Questions and Answers on a Minibinder for RD22

The target is dehydration-responsive protein RD22 from potato, Solanum tuberosum; the sequence shown may be one domain of it.

Target sequence: MDDLKLRKEIFISFPRRDLYPSPKFLSKEEANSIPFSLKELPNLLQRFSFSRNSPEAKVMEETLKVCGIPPIKGETKYCATSPKAMVDFVQEIMGDKTEIKALSTTHFSNSTPLLQKYIILDTPEEVETPKMVACHTMPYAYAIFYCHHTVSKSKVFKVSLGGENGDKVKAIAVCHLDTSEWSPSHVSFRVLGISSGTCPICHFFPSDNLLWVPKFAIAQVI

Starting binder, 83 residues: VIFDFQIHYSLKRIQSALKHGNRDTILEYYKEELKAIAIYFKKYSKKLKKLIKKDSSIDELKKLLRNITSDSNLSLNLDELLI

In silico complex, binder last:
């Protein structure tokens, strides 16, 4: 978390929204009528008119595989095939009577380079919350959200970023404080030159990812 | 410490797509991701930028991306990037 400090310079990759087709959101009823399993991949490819060797087909296959991987210790995960299914999963984790809200990274420029250097413009604000559910968009024929919750300790920050080209971003960052249950061979450990359970790992959310928190969670300067 | 998973996610997706994909389709679909990878992996930047701009074979692209993955010890499972 020392890396999330006022005036720190960081290279960050944010997906460029103008280069991706908008994913179609399905109703819960539409999504329930479509199989979501790897064994059904031939039928899914025919349904969406993708050839077997297309990039689209390979992306679908990988998403289905990833969604089928069992959770790690302390993790509950779910690939939501509709926004309604995503909200239902989050609501179940948070409790029936807890109002929820989504936090997301906001870009204030028309176009953002995929990779550029940013400076942290203000002291980051922590969103103190007892629970969070992260929902990552997955590439697929329609909008799929990989949602997961862990019991391991994490912190959420709102970070104001200024890019080299004058872009402004209000980013959501998550810091995983306890990585002891992660695979010892996890790619982040290899890239950063650290071991599991030895230090926090922080990352920024792309704008199409959502972090769900209780509505009572309030951002405060740390 | 800060981990930028988007570059590694892009690299893995492109490698998976290249197994049976068409070069022109891959270059068009992942054009900006490939440029970012070239900036991020400085040792390979010049060669990768050259391959993106030239009408090179898909095998040359596959070979370069394998070298980046092998040289950087970055063999990974996609689920590792969903943190």
């Amino acid at each position: 978390m020392d890396d999330l400090k006022l005036r720190k310079e960081i290279f960050i990759s944010f997906p460029r929204r103008d280069l991706y087709p908008s994913p179609k959101f399905l109703s819960k009823e539409e999504a329930n009528s479509i199989p979501f399993s790897l064994k059904e991949l031939p039928n899914l490819l025919q349904r969406f008119s993708f050839s077997r060797n297309s990039p689209e087909a390979k992306v679908m296959e990988e998403t289905l595989k990833v969604c089928g991987i069992p959770p790690i210790k302390g993790e509950t995960k779910y690939c939501a095939t509709s926004p309604k299914a995503m909200v239902d999963f989050v609501q179940e984790i948070m409790g029936d009577k807890t109002e929820i809200k989504a936090l997301s990274t906001t870009h204030f420029s028309n176009s953002t380079p995929l990779l550029q250097k940013y400076i942290i413009l203000d002291t980051p604000e922590e969103v103190e919350t007892p629970k969070m559910v992260a929902c990552h968009t997955m590439p697929y024929a329609y909008a799929i959200f990989y949602c997961h919750h862990t019991v391991s300790k994490s912190k959420v920050f709102k970070v104001s970023l200024g890019g080299e080209n004058g872009d402004k971003v209000k980013a959501i960052a998550v810091c995983h404080l306890d990585t002891s249950e992660w695979s010892p061979s996890h790619v982040s450990f290899r890239v950063l030159g650290i071991s599991s359970g030895t230090c926090p790992i922080c990352h920024f959310f792309p704008s199409d990812n959502l972090l769900w928190v209780p509505k009572f969670a309030i951002a405060q300067v740390i | 410490v800060i981990f930028d998973f988007q570059i590694h996610y892009s690299l893995k997706r492109i490698q998976s797509a290249l197994k049976h994909g068409n070069r022109d389709t891959i270059l068009e679909y992942y054009k900006e991701e490939l440029k970012a990878i070239a900036i991020y992996f400085k040792k390979y930047s010049k060669k990768l930028k050259k391959l993106i701009k030239k009408d090179s074979s898909i095998d040359e692209l596959k070979k370069l991306l394998r070298n980046i993955t092998s040289d950087s010890n970055l063999s990974l499972n996609l689920d590792e990037l969903l943190i």

Every structure and every effect on binding described here is a computer prediction, not a laboratory measurement.

Q: The template is the best design so far, which at first is the starting binder. A candidate carries two substitutions, F3H and L76T. In the template, F3 sits in the binder's N-terminal loop, with its side chain against the target's V187, S188, V191 and L192 and its backbone hydrogen-bonded to the backbone of C202. L76, in the C-terminal loop, touches the target's V187. Which direction does binding move with F3H and L76T together?

A: Nowhere; predicted binding stays flat, and the template is kept. H3 holds the backbone pairing with C202 and gains a hydrogen bond to S188, but it no longer touches V187. T76 still reaches V187. Perhaps the new polar contact makes up for the greasy surface that is lost.

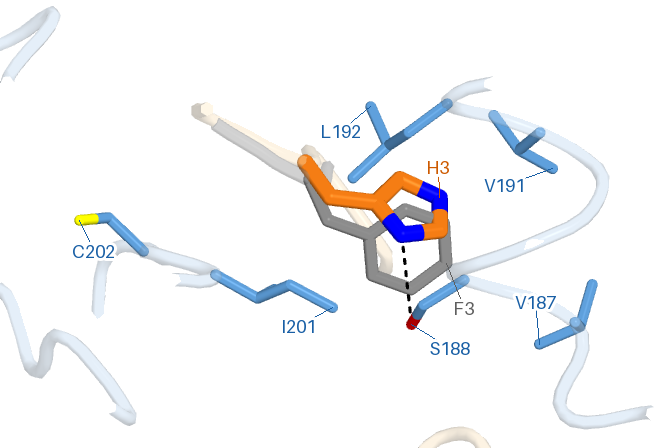
F3H, with the old side chain in gray, the new one in orange and the target's V187, S188, V191, L192, I201 and C202 in blue. Only one of the repeated predictions is pictured each time, with dashes for its possible hydrogen bonds; only those that persist from model to model count as bonds in the text.

Q: The next candidate pairs I39P with E80Q. I39 lies in helix 2 and rests on the target's L115. E80, in the C-terminal loop, makes a backbone hydrogen bond to H186 and touches H186 and V187. What is the expected binding outcome?

A: Probably diminished binding, so the template stays. The model no longer settles on a clear placement for the binder, and new contacts can't be read. Proline fits poorly inside a helix, which may be the trouble at position 39, but the loss of charge in E80Q could also contribute.

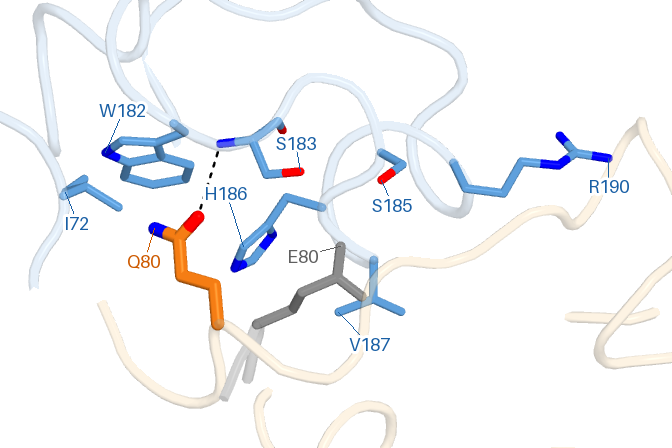
E80Q, shown with the target's S183, S185, H186, V187 and R190 among its neighbors.

Q: Now take D4N with H20Y. D4, in the N-terminal loop, uses its side chain to hydrogen-bond both the backbone and the side chain of the target's S13. H20, in helix 1, touches N53 and K58. What consequence do these substitutions have for the binding of the binder to the target?

A: None that the prediction can see; binding is about unchanged and the template stands. N4 hydrogen-bonds to the backbone of F11 and S13 and also touches I12, while Y20 keeps both of the old contacts. Elsewhere, the binder's S16 loses a hydrogen bond to E62. Asparagine is close to aspartate in size and still polar, which may be why the swap is tolerated.

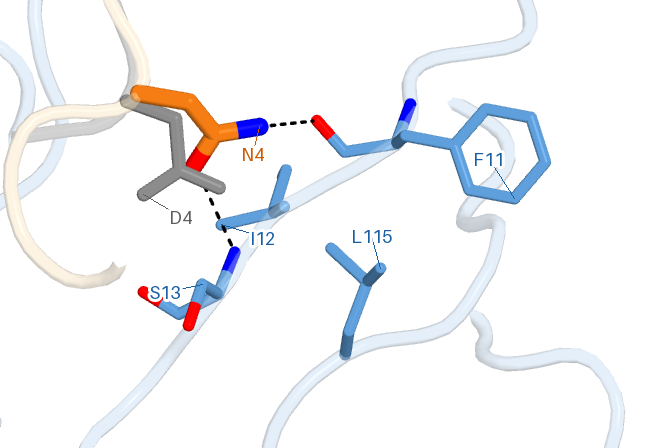
D4N beside the target's F11, I12, S13 and L115.

Q: Another candidate brings E32W and L82Y. E32, in helix 2, forms a salt bridge with the target's R16 and touches L19. L82, near the C-terminus, sits against H136, M138 and Y146. Does this variant show enhanced affinity over the template?

A: No, comparable affinity is predicted, and neither substitution is carried forward. W32 lies against R16, L19 and L114, and Y82 keeps its three neighbors while adding V66. The wider aromatic contact may be offset by the loss of the charge pairing with R16.

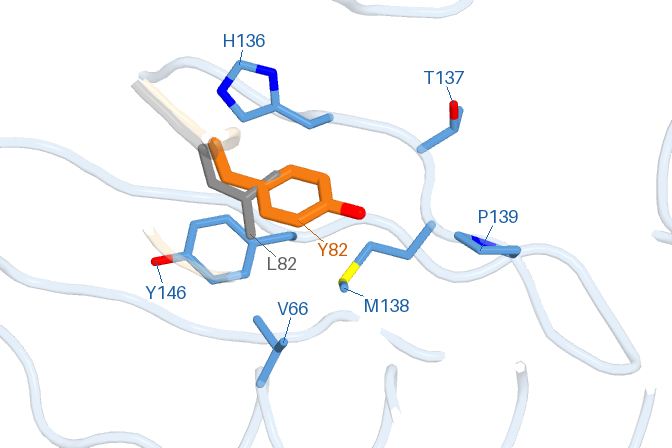
L82Y among the target's V66, H136, T137, M138, P139 and Y146.

Q: Return to position 3, this time with F3R alone. The template's F3 still covers V187, S188, V191 and L192 and pairs through its backbone with C202. Tell me whether F3R leaves the binder binding the target better or worse than the template.

A: Worse, by prediction, and the template remains. No reliable placement emerges for the variant, so there are no new contacts to compare. A likely reason is that arginine brings a full positive charge to a spot where phenylalanine met mostly greasy side chains.

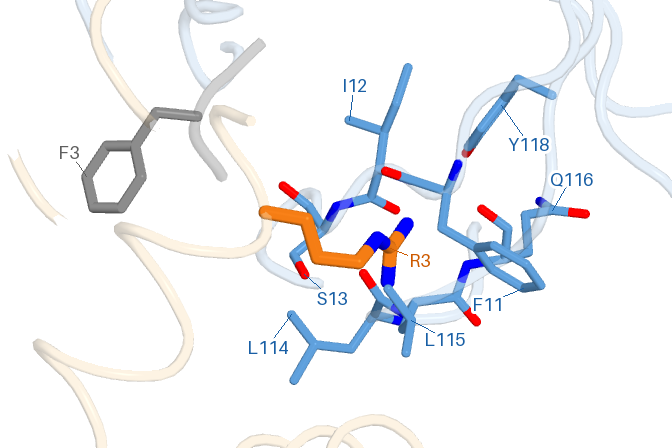
F3R laid onto the earlier design's pose, with the target's F11, I12, S13, L114, L115, Q116 and Y118 drawn.

Q: This candidate combines Y30M and E32R, both in helix 2. Y30 only grazes the target's V59, while E32 holds its salt bridge with R16 and touches L19. Which direction does binding move?

A: Downward, according to the prediction, and the template is unchanged. The binder's placement becomes uncertain. E32R swaps a negative charge for a positive one close to the target's own R16, so repulsion is a reasonable suspicion, though Y30M changed at the same time and can't be cleared.

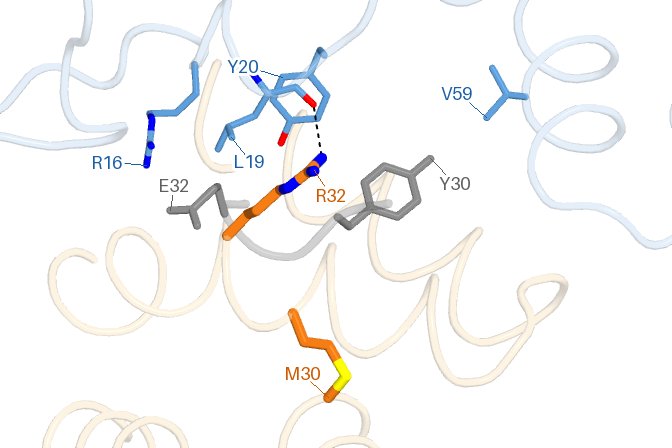
E32R and Y30M, with the target's R16, L19, Y20 and V59.

Q: Further along helix 2, a candidate carries E33R and A36V. E33 hydrogen-bonds to the target's Y20 and touches L114; A36 touches L114 as well. What is the expected binding outcome?

A: Probably diminished binding, and the template is retained. Again the model finds no dependable pose. Either the reversed charge at 33 or the added bulk at 36 might be to blame, and this pair can't tell them apart.

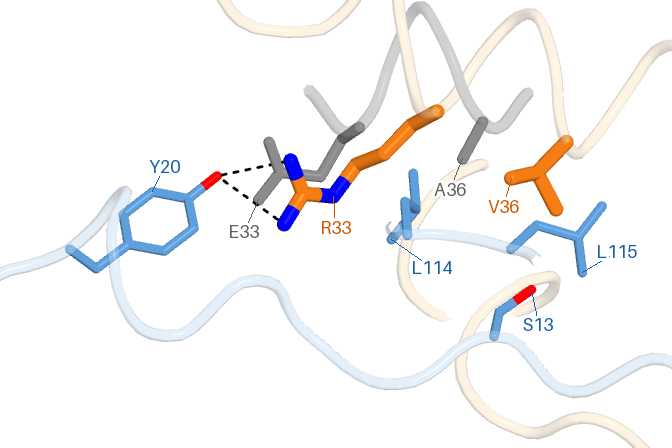
E33R and A36V near the target's S13, Y20, L114 and L115.

Q: F3K tests the other long, positively charged side chain at position 3, again in place of a phenylalanine that lies on V187, S188, V191 and L192. What consequence does F3K have for the binding of the binder to the target?

A: Binding is predicted to become weaker, and the template holds. The variant has no trustworthy placement. The result matches F3R, and the same inference serves: a charged side chain is a poor substitute for an aromatic one beside two valines and a leucine.

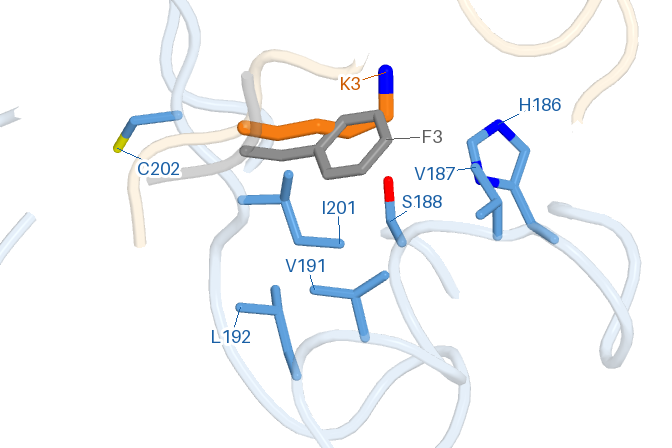
F3K with the target's H186, V187, S188, V191, L192, I201 and C202.

Q: Two substitutions in helix 1 come next, F5M and H8Y. F5 touches the target's H203 and P206, and H8 touches V191. Does the F5M and H8Y variant show enhanced affinity over the template?

A: Yes, enhanced, and by a wide margin in the prediction. Both substitutions are carried forward into a new template. M5 keeps H203 but leaves P206, while Y8 spans V187 and V191. Nearby, the binder's L74 also reaches V187 and R190, although H20 loses N53 and K58. Tyrosine's larger aromatic side chain may suit the two valines better than histidine, but neither substitution is tested alone.

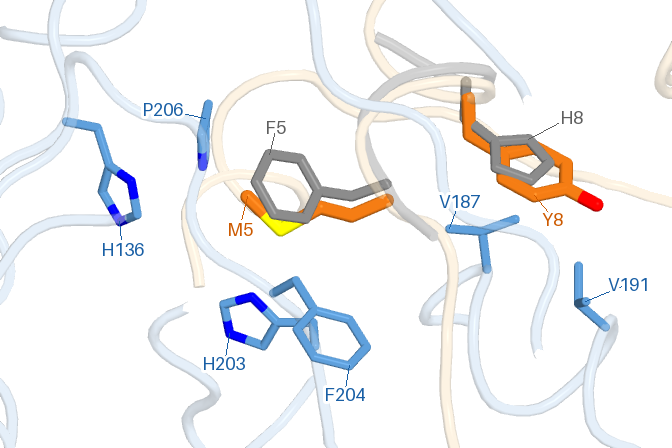
F5M and H8Y with the target's H136, V187, V191, H203, F204 and P206.

Q: Against this new template, a candidate carries Y40W and D79M. Y40, in helix 2, touches the target's L115, and D79, in the C-terminal loop, touches I69. Tell me whether the pair leaves the binder binding the target better or worse than the template.

A: Worse, and the predicted drop is large. The template stays. With no clear pose there are no contacts to explain the loss. Tryptophan's extra bulk and the missing negative charge at 79 are both possible causes.

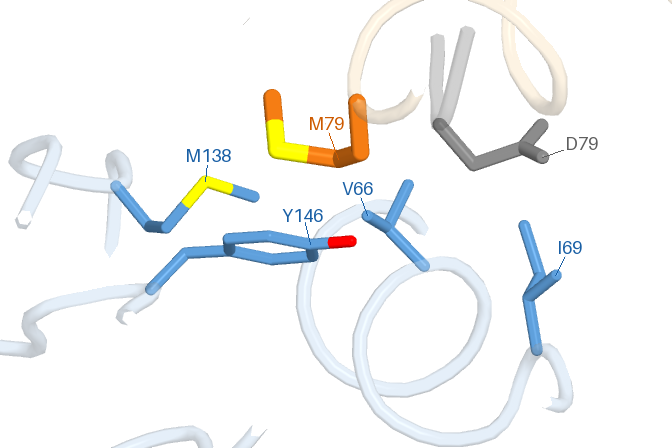
D79M beside the target's V66, I69, M138 and Y146.

Q: The next candidate has E33L and L82K. In the current template E33 merely brushes the target's L114. L82 lies against H136, M138 and Y146, and its backbone hydrogen-bonds to H148. Which direction does binding move?

A: Downward, and steeply, in the prediction; the template is kept. The variant's placement can't be trusted. Lysine puts a charge where leucine had met a methionine and two aromatic residues, which probably hurts, though E33L may share the blame.

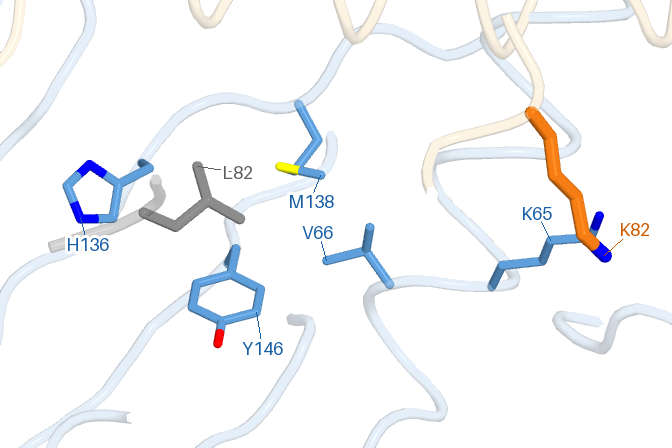
L82K laid onto the earlier design's pose, with the target's K65, V66, H136, M138 and Y146.

Q: Position 3 comes up once more with F3N. In this template F3 touches V187, S188 and V191 and keeps its backbone pairing with C202. What is the expected binding outcome of F3N?

A: Probably much diminished binding, so the template remains. No firm pose is found. Asparagine has no charge, so charge can't be the whole story at this position; it is also smaller and more polar than phenylalanine, and probably covers the valines poorly.

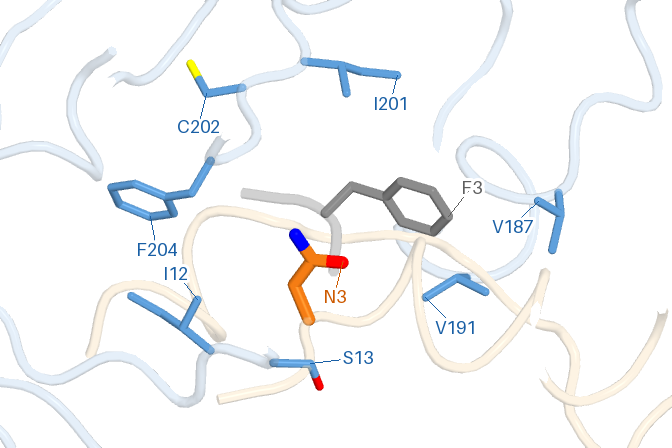
F3N laid onto the earlier design's pose, with the target's I12, S13, V187, V191, I201, C202 and F204.

Q: In the C-terminal loop, a candidate joins L76P to E80D. L76 touches the target's V187, and E80 touches H186 while its backbone hydrogen-bonds to the same residue. What consequence do the two have for the binding of the binder to the target?

A: Binding is predicted to become weaker, and the template is not replaced. Yet P76 still touches V187, and D80 keeps H186 and adds a side-chain hydrogen bond to the backbone of V187. Farther away, the binder's R13 loses a salt bridge with E62, while K12 gains one. The contacts don't clearly explain the loss.

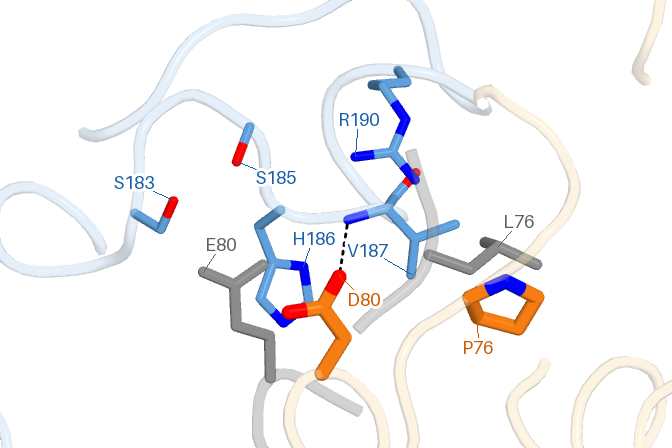
L76P and E80D with the target's S183, S185, H186, V187 and R190.

Q: Now E80D stands alone, with L76 left in place. As before, E80 touches the target's H186 and hydrogen-bonds to it through its backbone. Does the E80D variant show enhanced affinity over the template?

A: Yes, enhanced, by prediction, and E80D joins the template. D80 makes the same contacts with H186. Elsewhere H20 touches K58 again, and I83 gains H148 but loses a backbone hydrogen bond to H203. Aspartate keeps the negative charge on a shorter side chain, but the contacts alone don't show why that helps. The comparison does suggest that L76P was the costly half of the previous pair.

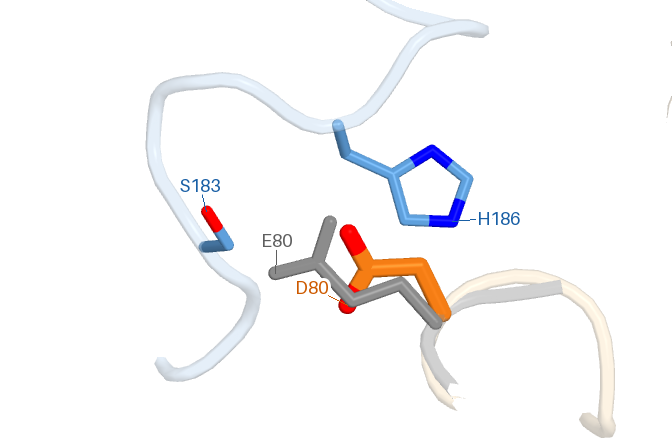
E80D with the target's S183 and H186.

Q: A candidate adds V1M and N77K. V1, the first residue of the N-terminal loop, touches the target's L192 and pairs through its backbone with P200 and C202. N77, in the C-terminal loop, has no steady contact with the target. Tell me whether this leaves the binder binding the target better or worse than the template.

A: Better, the prediction says, and both substitutions are carried forward. M1 keeps the old contacts, touches I194 and gains a backbone hydrogen bond to D3. K77 only skims S183 and S185. Methionine's longer greasy side chain may account for the reach to I194, but the gain can't be assigned to either substitution.

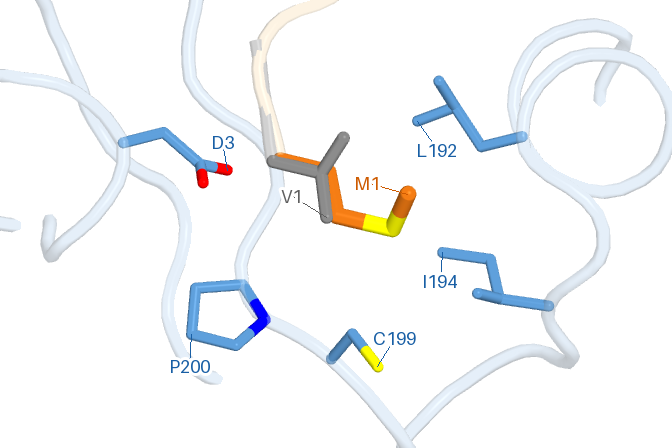
V1M with the target's D3, L192, I194, C199 and P200.

Q: What about positions away from the main contacts? A candidate carries S10Q in helix 1 and I58A in helix 4, and neither original residue touches the target steadily. Which direction does binding move?

A: Downward, in the prediction, and the template stays. Q10 just grazes P15, and A58 touches nothing on the target. The binder's R13 loses its hydrogen bond to the backbone of V59. I58A removes greasy bulk and might loosen the binder's own packing, but that remains a guess.

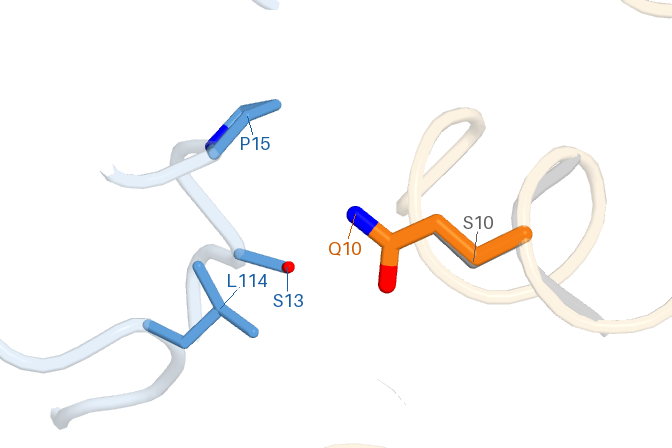
S10Q near the target's S13, P15 and L114.

Q: One substitution, S75P, falls in the C-terminal loop, where S75 lightly touches the target's S185 and V187. What is the expected binding outcome of S75P?

A: Probably much diminished binding, and the template is unchanged. P75 has no steady contact, and the binder's M5 loses H186. Proline restricts the backbone, so the loop may no longer settle as it did.

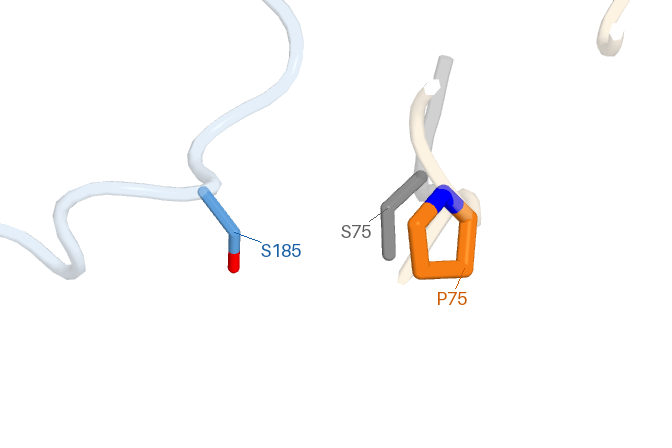
S75P beside the target's S185.

The best design overall is therefore the template that combines F5M, H8Y, E80D, V1M and N77K, and its binding is predicted to be far stronger than that of the starting binder.

Final binder: MIFDMQIYYSLKRIQSALKHGNRDTILEYYKEELKAIAIYFKKYSKKLKKLIKKDSSIDELKKLLRNITSDSNLSLKLDDLLI

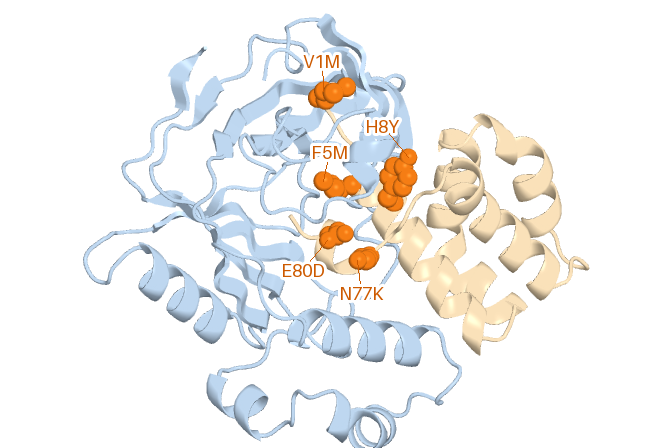
The whole final complex, with the target in pale blue, the binder in pale orange and the side chains that differ from the start as orange spheres.

What does this target want from a binder? At the N-terminal loop, the predictions favor greasy side chains at positions 1 to 3, alongside backbone pairing with the target's P200 and C202. Position 3 is the clearest case: phenylalanine serves well against V187, V191 and L192, while arginine, lysine and asparagine all lose. Histidine held level, but only together with L76T. Position 4 wants a small polar side chain that can hydrogen-bond around S13. In helix 1, methionine at 5 and tyrosine at 8 are favored as a pair, and R13 suits the neighborhood of E62, T63 and the backbone of V59.

Helix 2 meets the target's P55, L114 and L115 through Y29, A36, I39 and Y40. Changes there mostly lost, but always in pairs, so caution is wiser than a firm rule. Near R16, positive charge at position 32 looks unwise.

In the C-terminal loop, the predictions favor greasy residues at 74, 76, 82 and 83, and aspartate at 80 beside H186. Tyrosine at 82 held level in a pair, whereas lysine there fell in one. Avoid proline at 75, and probably at 76 too.